Side-chain recognition between a minibinder and an ADF-H domain

A methionine on a loop, flanked by a glutamate, marked one side of the site on the ADF-H domain-containing protein of Ciona savignyi. The binder was a 67-residue minibinder. All structures and binding effects described here were computed, not measured.

Target: MSANDAPLTGMELEMCTVDPKLLEISKKFRFRREKTTAAVTIKIQGETIVVDEEFDDITVEELAEELPDHSPRYMLYSYVLKHSDGRISYPLCFLSYSPEGCQLKNTVKFAGCRNALVKALGCGKVFSFRDKETLTEDWLKSQLSFFK

Starting binder: MPRIERLARQVQEVAEKLFLEGKMDGRLHLEVGESIIRDMGEFSEEEIREFLRRLAELYREFARRNQ

Co-folded model of the target and the binder:
């Protein structure tokens, strides 16, 4: 077992707490063995970061269609990346969606909880966007290609 | 820069409530501010630098008042 098999528990978020269900789901994503896509959307409800919705076998564009127009979301997305040399990898992506039209209080809270949440969930690939239309397969591939 | 000043004060107003609740510190404050202004996508790098400079000043003024 690697030193990182233990869950990232006991989050010390100064703004928000993390629902234990979300921590459980994040472990499933980190240790996922399936060679298919999966996603979970995540929201802030009051002062708690909670699971919004879970998806199996969902495309990047379908995930974008699930995002609300004027409410922020974080997402974990287990993507299937086919490389030009024929290799296939399964990057776990943390996506942060911060649309226009939100109250500034919510935008501040979402921005303030993001880095602590990323640390608690153990994610290494973090990408942010404002418009639902930005979240496409081409965009995600482009983001992943700049990530070494 | 009136837009930058207005945005910095709006962000600071929300941040001050979080400081009083023990849910914000100076480092997180600047990280949050930078995330917000960059995500808006409407501002040049010069405007972002001025926004962050102004936000840091507002934090220091708040911190002095609340020591």

That methionine, the target's M15, touched the binder's L18, K23 and M24. The binder's first two helices lay against a helical stretch of the target, with V11 and V14 on L104, and V32 and I36 around V108. Polar links joined the binder's K23 to the target's E47 and the binder's E31 to the target's N115. The starting design was the first running best.

1. Regarding the target, the V14A variant was predicted to be about as good a binder as the running best. In the binder's first helix, valine had touched the target's L104, K105 and V108, and alanine reached only L104 and K105. The lost contact appeared dispensable, but the substitution was not kept.

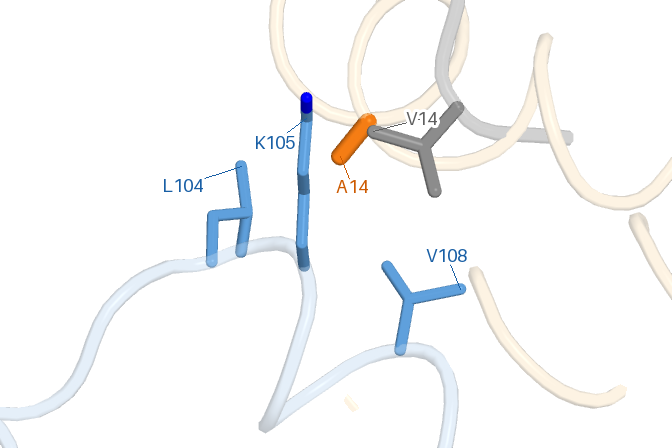
V14A beside the target's L104, K105 and V108, with the old side chain gray, the new one orange and target residues blue. Only one of the repeated predictions is pictured each time, with dashes for its possible hydrogen bonds; some don't hold up in repeat predictions, and the text doesn't count them.

2. With V14D+L28T+V32F+G41Y, the binder was predicted to grip the target far worse. No reliable arrangement of the complex emerged. The binder's V14, L28 and V32 had lain against the target's L104, G112 and V108, respectively. Placing a charge or a bulky ring on this largely nonpolar surface may have been costly, though no substitution was tested alone.

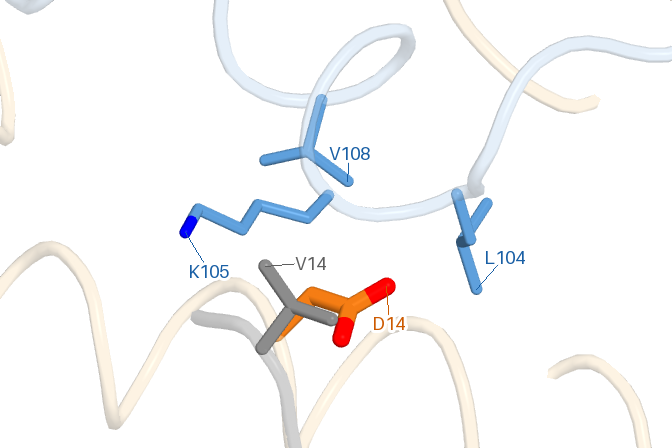
V14D laid onto the earlier pose, near the target's L104, K105 and V108.

3. Against the running best, the Q10E+V32A variant lost heavily on predicted affinity, and its placement was uncertain. The binder's Q10 had only grazed the target's L104, while V32, in the second helix, had covered V108 and A111. Alanine may have left a gap that nothing in this design filled, but the new charge could also have contributed.

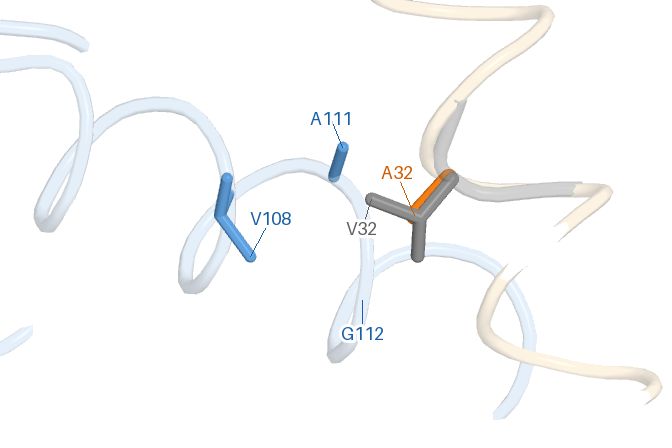
V32A laid onto the earlier pose, near the target's V108, A111 and G112.

4. The Q10E+F43Y variant, modelled in complex with the target, was seemingly a weaker binder. The binder's E10 settled against the target's L104, while loop position 43 made no lasting contact with either side chain. A carboxylate gains little from a leucine neighbor, which may explain the loss, although an indirect effect of the tyrosine remained possible.

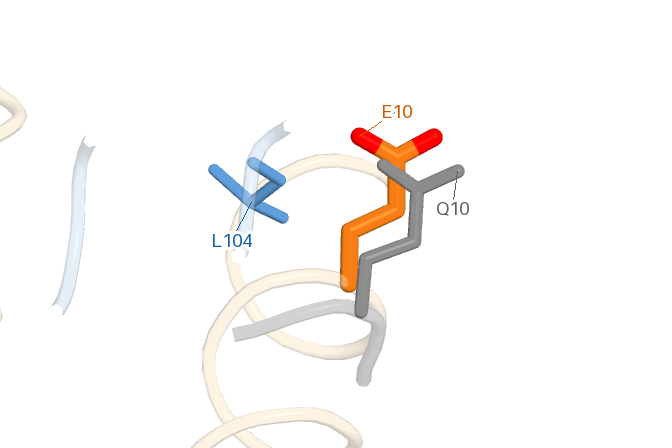
Q10E beside the target's L104.

5. G22S+E31D+I36V+M40L gave a much worse predicted binder, with no dependable pose. Shortening the binder's E31 and I36 may have weakened the hydrogen bond to the target's N115 and the packing on T107 and V108. The binder's G22 had skirted the target's E14, and M40 had a backbone hydrogen bond to R130. The four effects could not be separated.

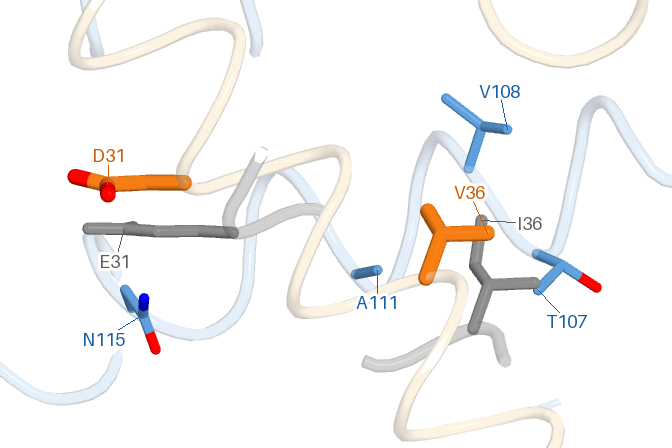
I36V and E31D with the target's T107, V108, A111 and N115.

6. Regarding the target, Q10N+L28M+I36V+M40K was expected to bind about as well as the running best. It docked differently, however. The binder's K40 now formed a salt bridge with the target's E47 and a hydrogen bond to the backbone of E14. Its N10 bonded to the backbone of G112, M28 moved to L104, and V36 met M15 and K109. The tie thus said little about these side chains in the original pose, and none was kept.

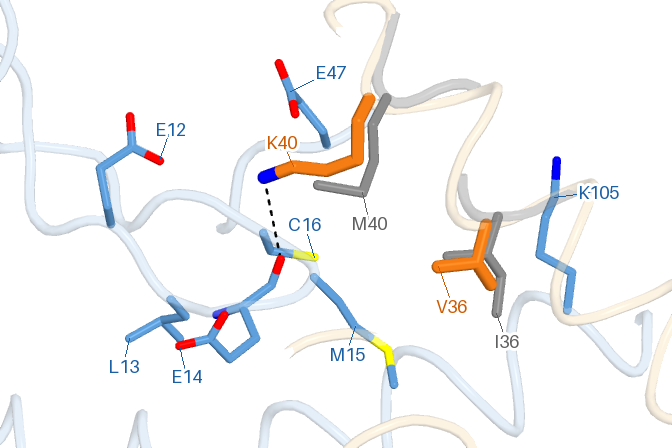
M40K and I36V near the target's E14, M15, E47 and K105, with the old binder laid onto the new pose.

7. With K23Q+M24K+L28Q+D39Q, the predicted grip was far worse, and no pose could be trusted. The binder gave up the charge that paired K23 with the target's E47, along with the nonpolar side chains resting on M15 and G112. Its D39 had only brushed S98, S128 and R130. Lost charge pairing and poorer packing were both plausible causes.

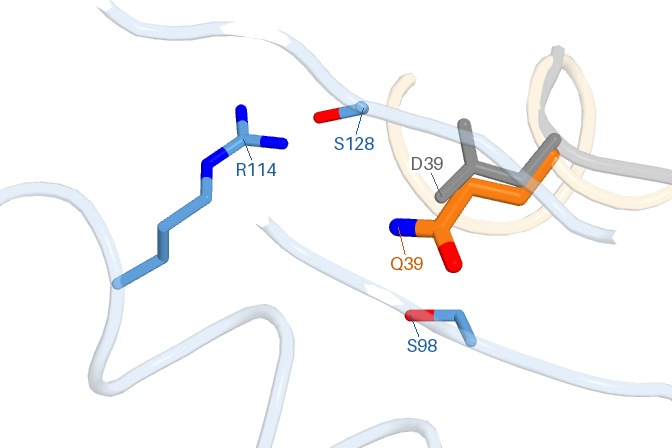
D39Q laid onto the earlier pose, near the target's S98, R114 and S128.

8. Against the running best, the S35N variant won on predicted affinity. Serine, in the binder's second helix, had scarcely reached the target's A111 and R114. Asparagine packed against both and formed hydrogen bonds to R114, N115 and the backbone of A111. Its longer reach and its amide, which both donates and accepts hydrogen bonds, probably suited this polar patch. The binder's L28 and I36 also gained contact with M15 and A111, respectively, while M24 left M15. This design became the running best.

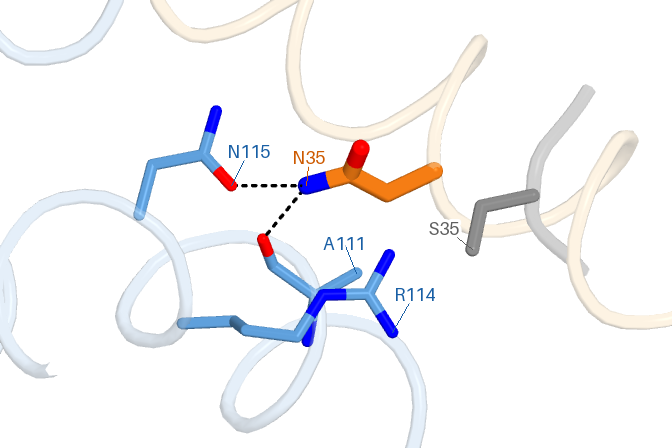
S35N with the target's A111, R114 and N115.

9. The M24Y+R27L+N35E+I36S variant appeared in modelling to be a far weaker binder and found no convincing placement. The binder's M24 and R27 had made little or no contact, so the second-helix pair were likelier causes. Glutamate could not donate the hydrogen bond that N35 gave to the backbone of the target's A111, and serine lacked the nonpolar bulk that I36 laid on T107, V108 and A111.

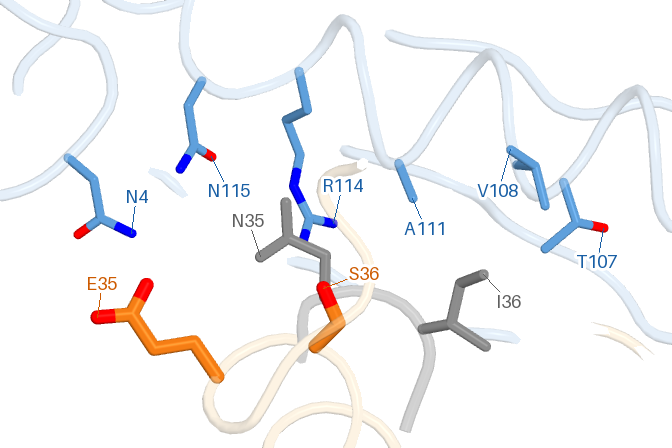
N35E and I36S laid onto the earlier pose, near the target's T107, V108, A111, R114 and N115.

10. V14A+L18F+D25S+V32A gave a better predicted binder, in a shifted pose. In the first helix, L18 had by now only a marginal hold on the target's M15 and V108, whereas F18 lay against both and K109. In the binder's loop, S25 formed a hydrogen bond with the target's E14, which aspartate would tend to repel. The binder's A14 kept L104 and A32 kept A111, both releasing V108, while M24 regained M15. The larger ring may have compensated for the smaller alanines, which could explain why V32A was tolerated here after the loss in design 3. All four were carried forward in the new running best.

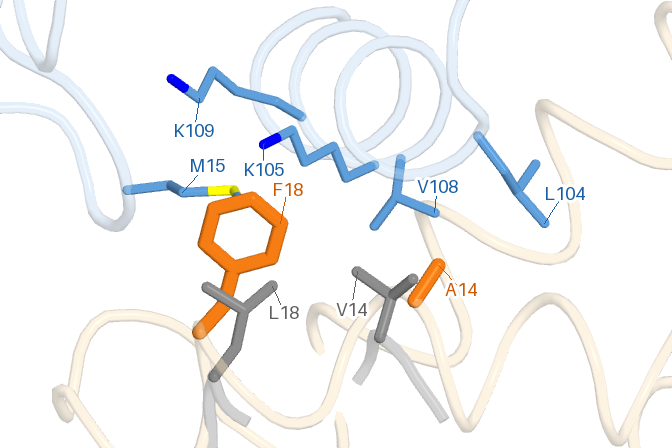
V14A and L18F with the target's M15, L104, K105, V108 and K109.

11. Regarding the target, the I36T variant was computed to be a much worse binder than the running best. Isoleucine had rested on the target's T107, V108 and A111, which threonine only skimmed, and the binder's A32 also lost A111. A new salt bridge from the binder's E42 to R130 did not make up the difference. This single substitution suggested that the patch needed a substantial nonpolar side chain in this pose.

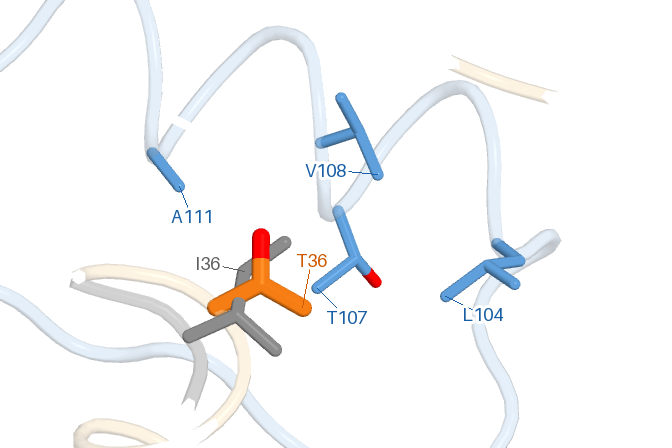
I36T with the target's L104, T107, V108 and A111.

12. With K17D+F19L, the binder was predicted to grip the target better. In the first helix, K17 had made no lasting contact, whereas D17 formed a salt bridge with the target's K105. The binder's F18 also gained K105, and position 19 stayed out of the interface. The charge reversal was the likelier source of the gain, though it was not isolated. Both substitutions entered the running best.

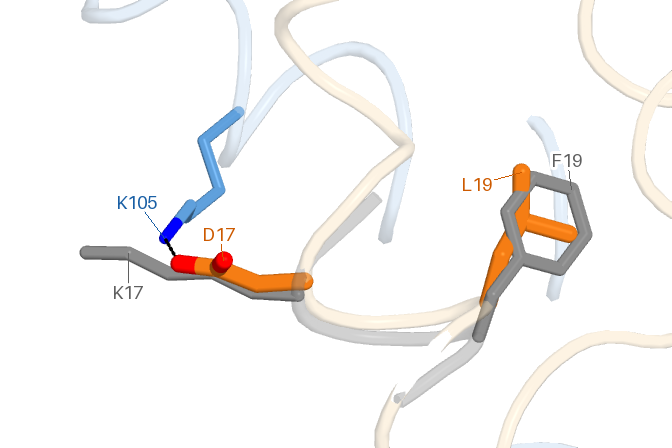
K17D and F19L, shown with the target's K105.

13. Against the running best, the A14L variant lost by a wide margin on predicted affinity. Leucine kept alanine's contact with the target's L104 and added V108, while the binder's M24 lost V108. The contacts alone did not explain so large a loss. Valine had been acceptable in the starting pose, but the longer leucine may have crowded an interface that now held F18.

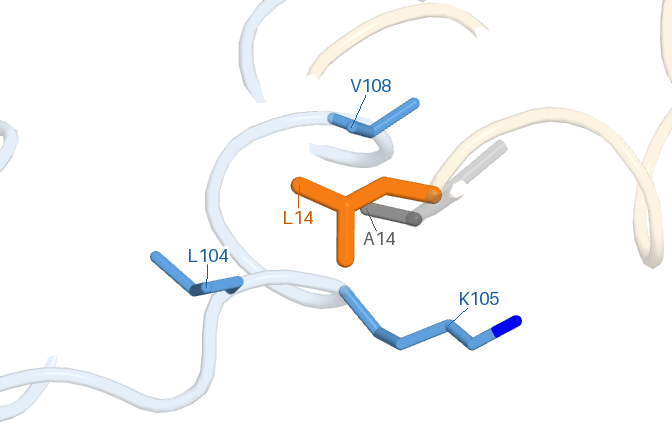
A14L with the target's L104, K105 and V108.

14. The Q10Y+L28R variant, modelled with the target, was seemingly a far weaker binder. The binder's Y10 packed against the target's L104, and R28 kept leucine's contacts with E14, M15 and G112 while adding a salt bridge to E14. However, the binder's R27 lost its own bridge to E14, E31 its hydrogen bond to N115, and M24 its contact with V108. The arginine may simply have displaced an existing partner while disturbing its neighbors.

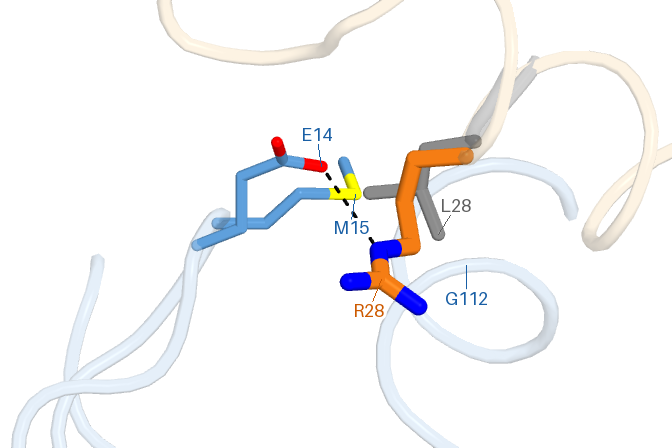
L28R with the target's E14, M15 and G112.

15. V11A+A14R+F18L+K23S gave a much worse predicted binder. Of the target residues around F18, leucine retained only V108, and S23 lost the salt bridge to E47. The binder's R14 still touched L104, while A11 lost valine's faint contact. Its E21 replaced D17 as the partner of K105, and I36 left V108. The loss probably reflected several of these changes together.

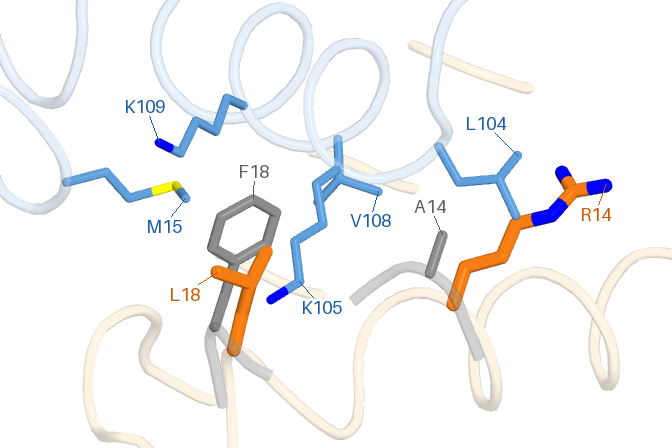
F18L and A14R with the target's M15, L104, K105, V108 and K109.

16. Regarding the target, A14F+K23Y was predicted to bind far worse than the running best, and no credible pose was found. Phenylalanine brought a ring to the position facing the target's L104, where leucine had already been unfavorable. In the binder's loop, tyrosine removed the charge that paired with E47. Either could have been responsible.

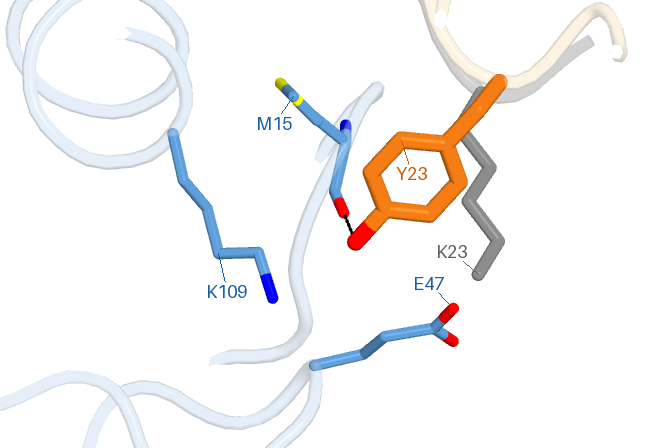
K23Y laid onto the earlier pose, near the target's M15, E47 and K109.

17. With Q12L+F18L+S25D+N35D, the modelled grip was far worse. The binder's L18 held only the target's M15, and D25 set a negative charge beside E14 where serine had formed hydrogen bonds. Its D35 made a salt bridge with R114 but lost the bonds to N115 and the backbone of A111. Position 12 remained out of contact. The new ion pair apparently could not offset these losses.

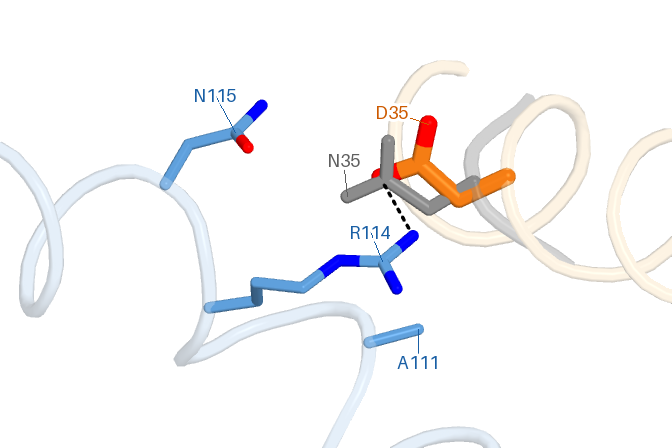
N35D with the target's A111, R114 and N115.

18. Against the running best, Q10E+A15V+N35D+M40L lost heavily on predicted affinity. The binder's D35 paired with the target's R114 and bonded to N115, but again lost A111, whose backbone carbonyl needs a donor. Its L40 moved from R130 to L104 and T107, while positions 10 and 15 remained peripheral. The binder's E31 also lost its bond to N115. The missing amide was a plausible cause, though never tested alone.

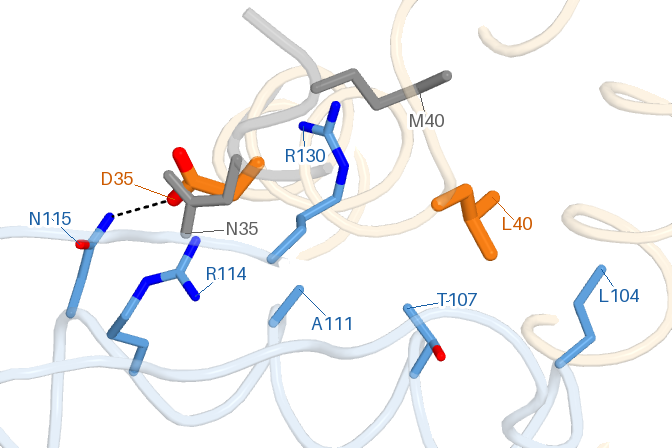
N35D and M40L with the target's L104, T107, A111, R114, N115 and R130.

The best overall was design 12, carrying V14A+K17D+L18F+F19L+D25S+V32A+S35N. It was predicted to bind far better than the starting design, and its interface was modelled with confidence.

Final binder: MPRIERLARQVQEAAEDFLLEGKMSGRLHLEAGENIIRDMGEFSEEEIREFLRRLAELYREFARRNQ

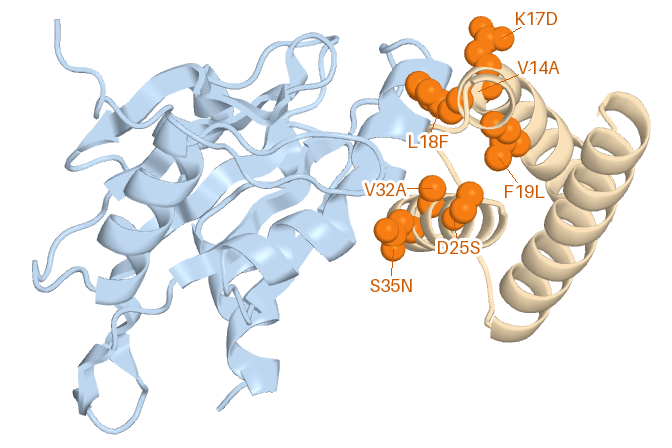
The whole final complex, with the target pale blue, the binder pale orange and the side chains that differ from the start as orange spheres.

The predictions favored a close nonpolar fit around the target's V108 and M15. On the binder, this meant isoleucine at 36, an aromatic ring at 18, and methionine and leucine at 24 and 28, with small side chains at 14 and 32 alongside the ring. At the polar rim they favored asparagine at 35, facing the target's A111, R114 and N115. The best design also set the binder's D17 against K105, K23 against E47, S25 and R27 against E14, E31 against N115, and D39 against R114.

Single substitutions gave the firmest guidance: in the final pose, the predictions favored the amide at 35 and disfavored threonine at 36 and leucine at 14. Combined substitutions argued more tentatively against an acid at 25 or 35, arginine at 28, and losing the ring at 18 or the positive charge at 23. They also cautioned against gaining a salt bridge at the expense of existing packing and hydrogen bonds.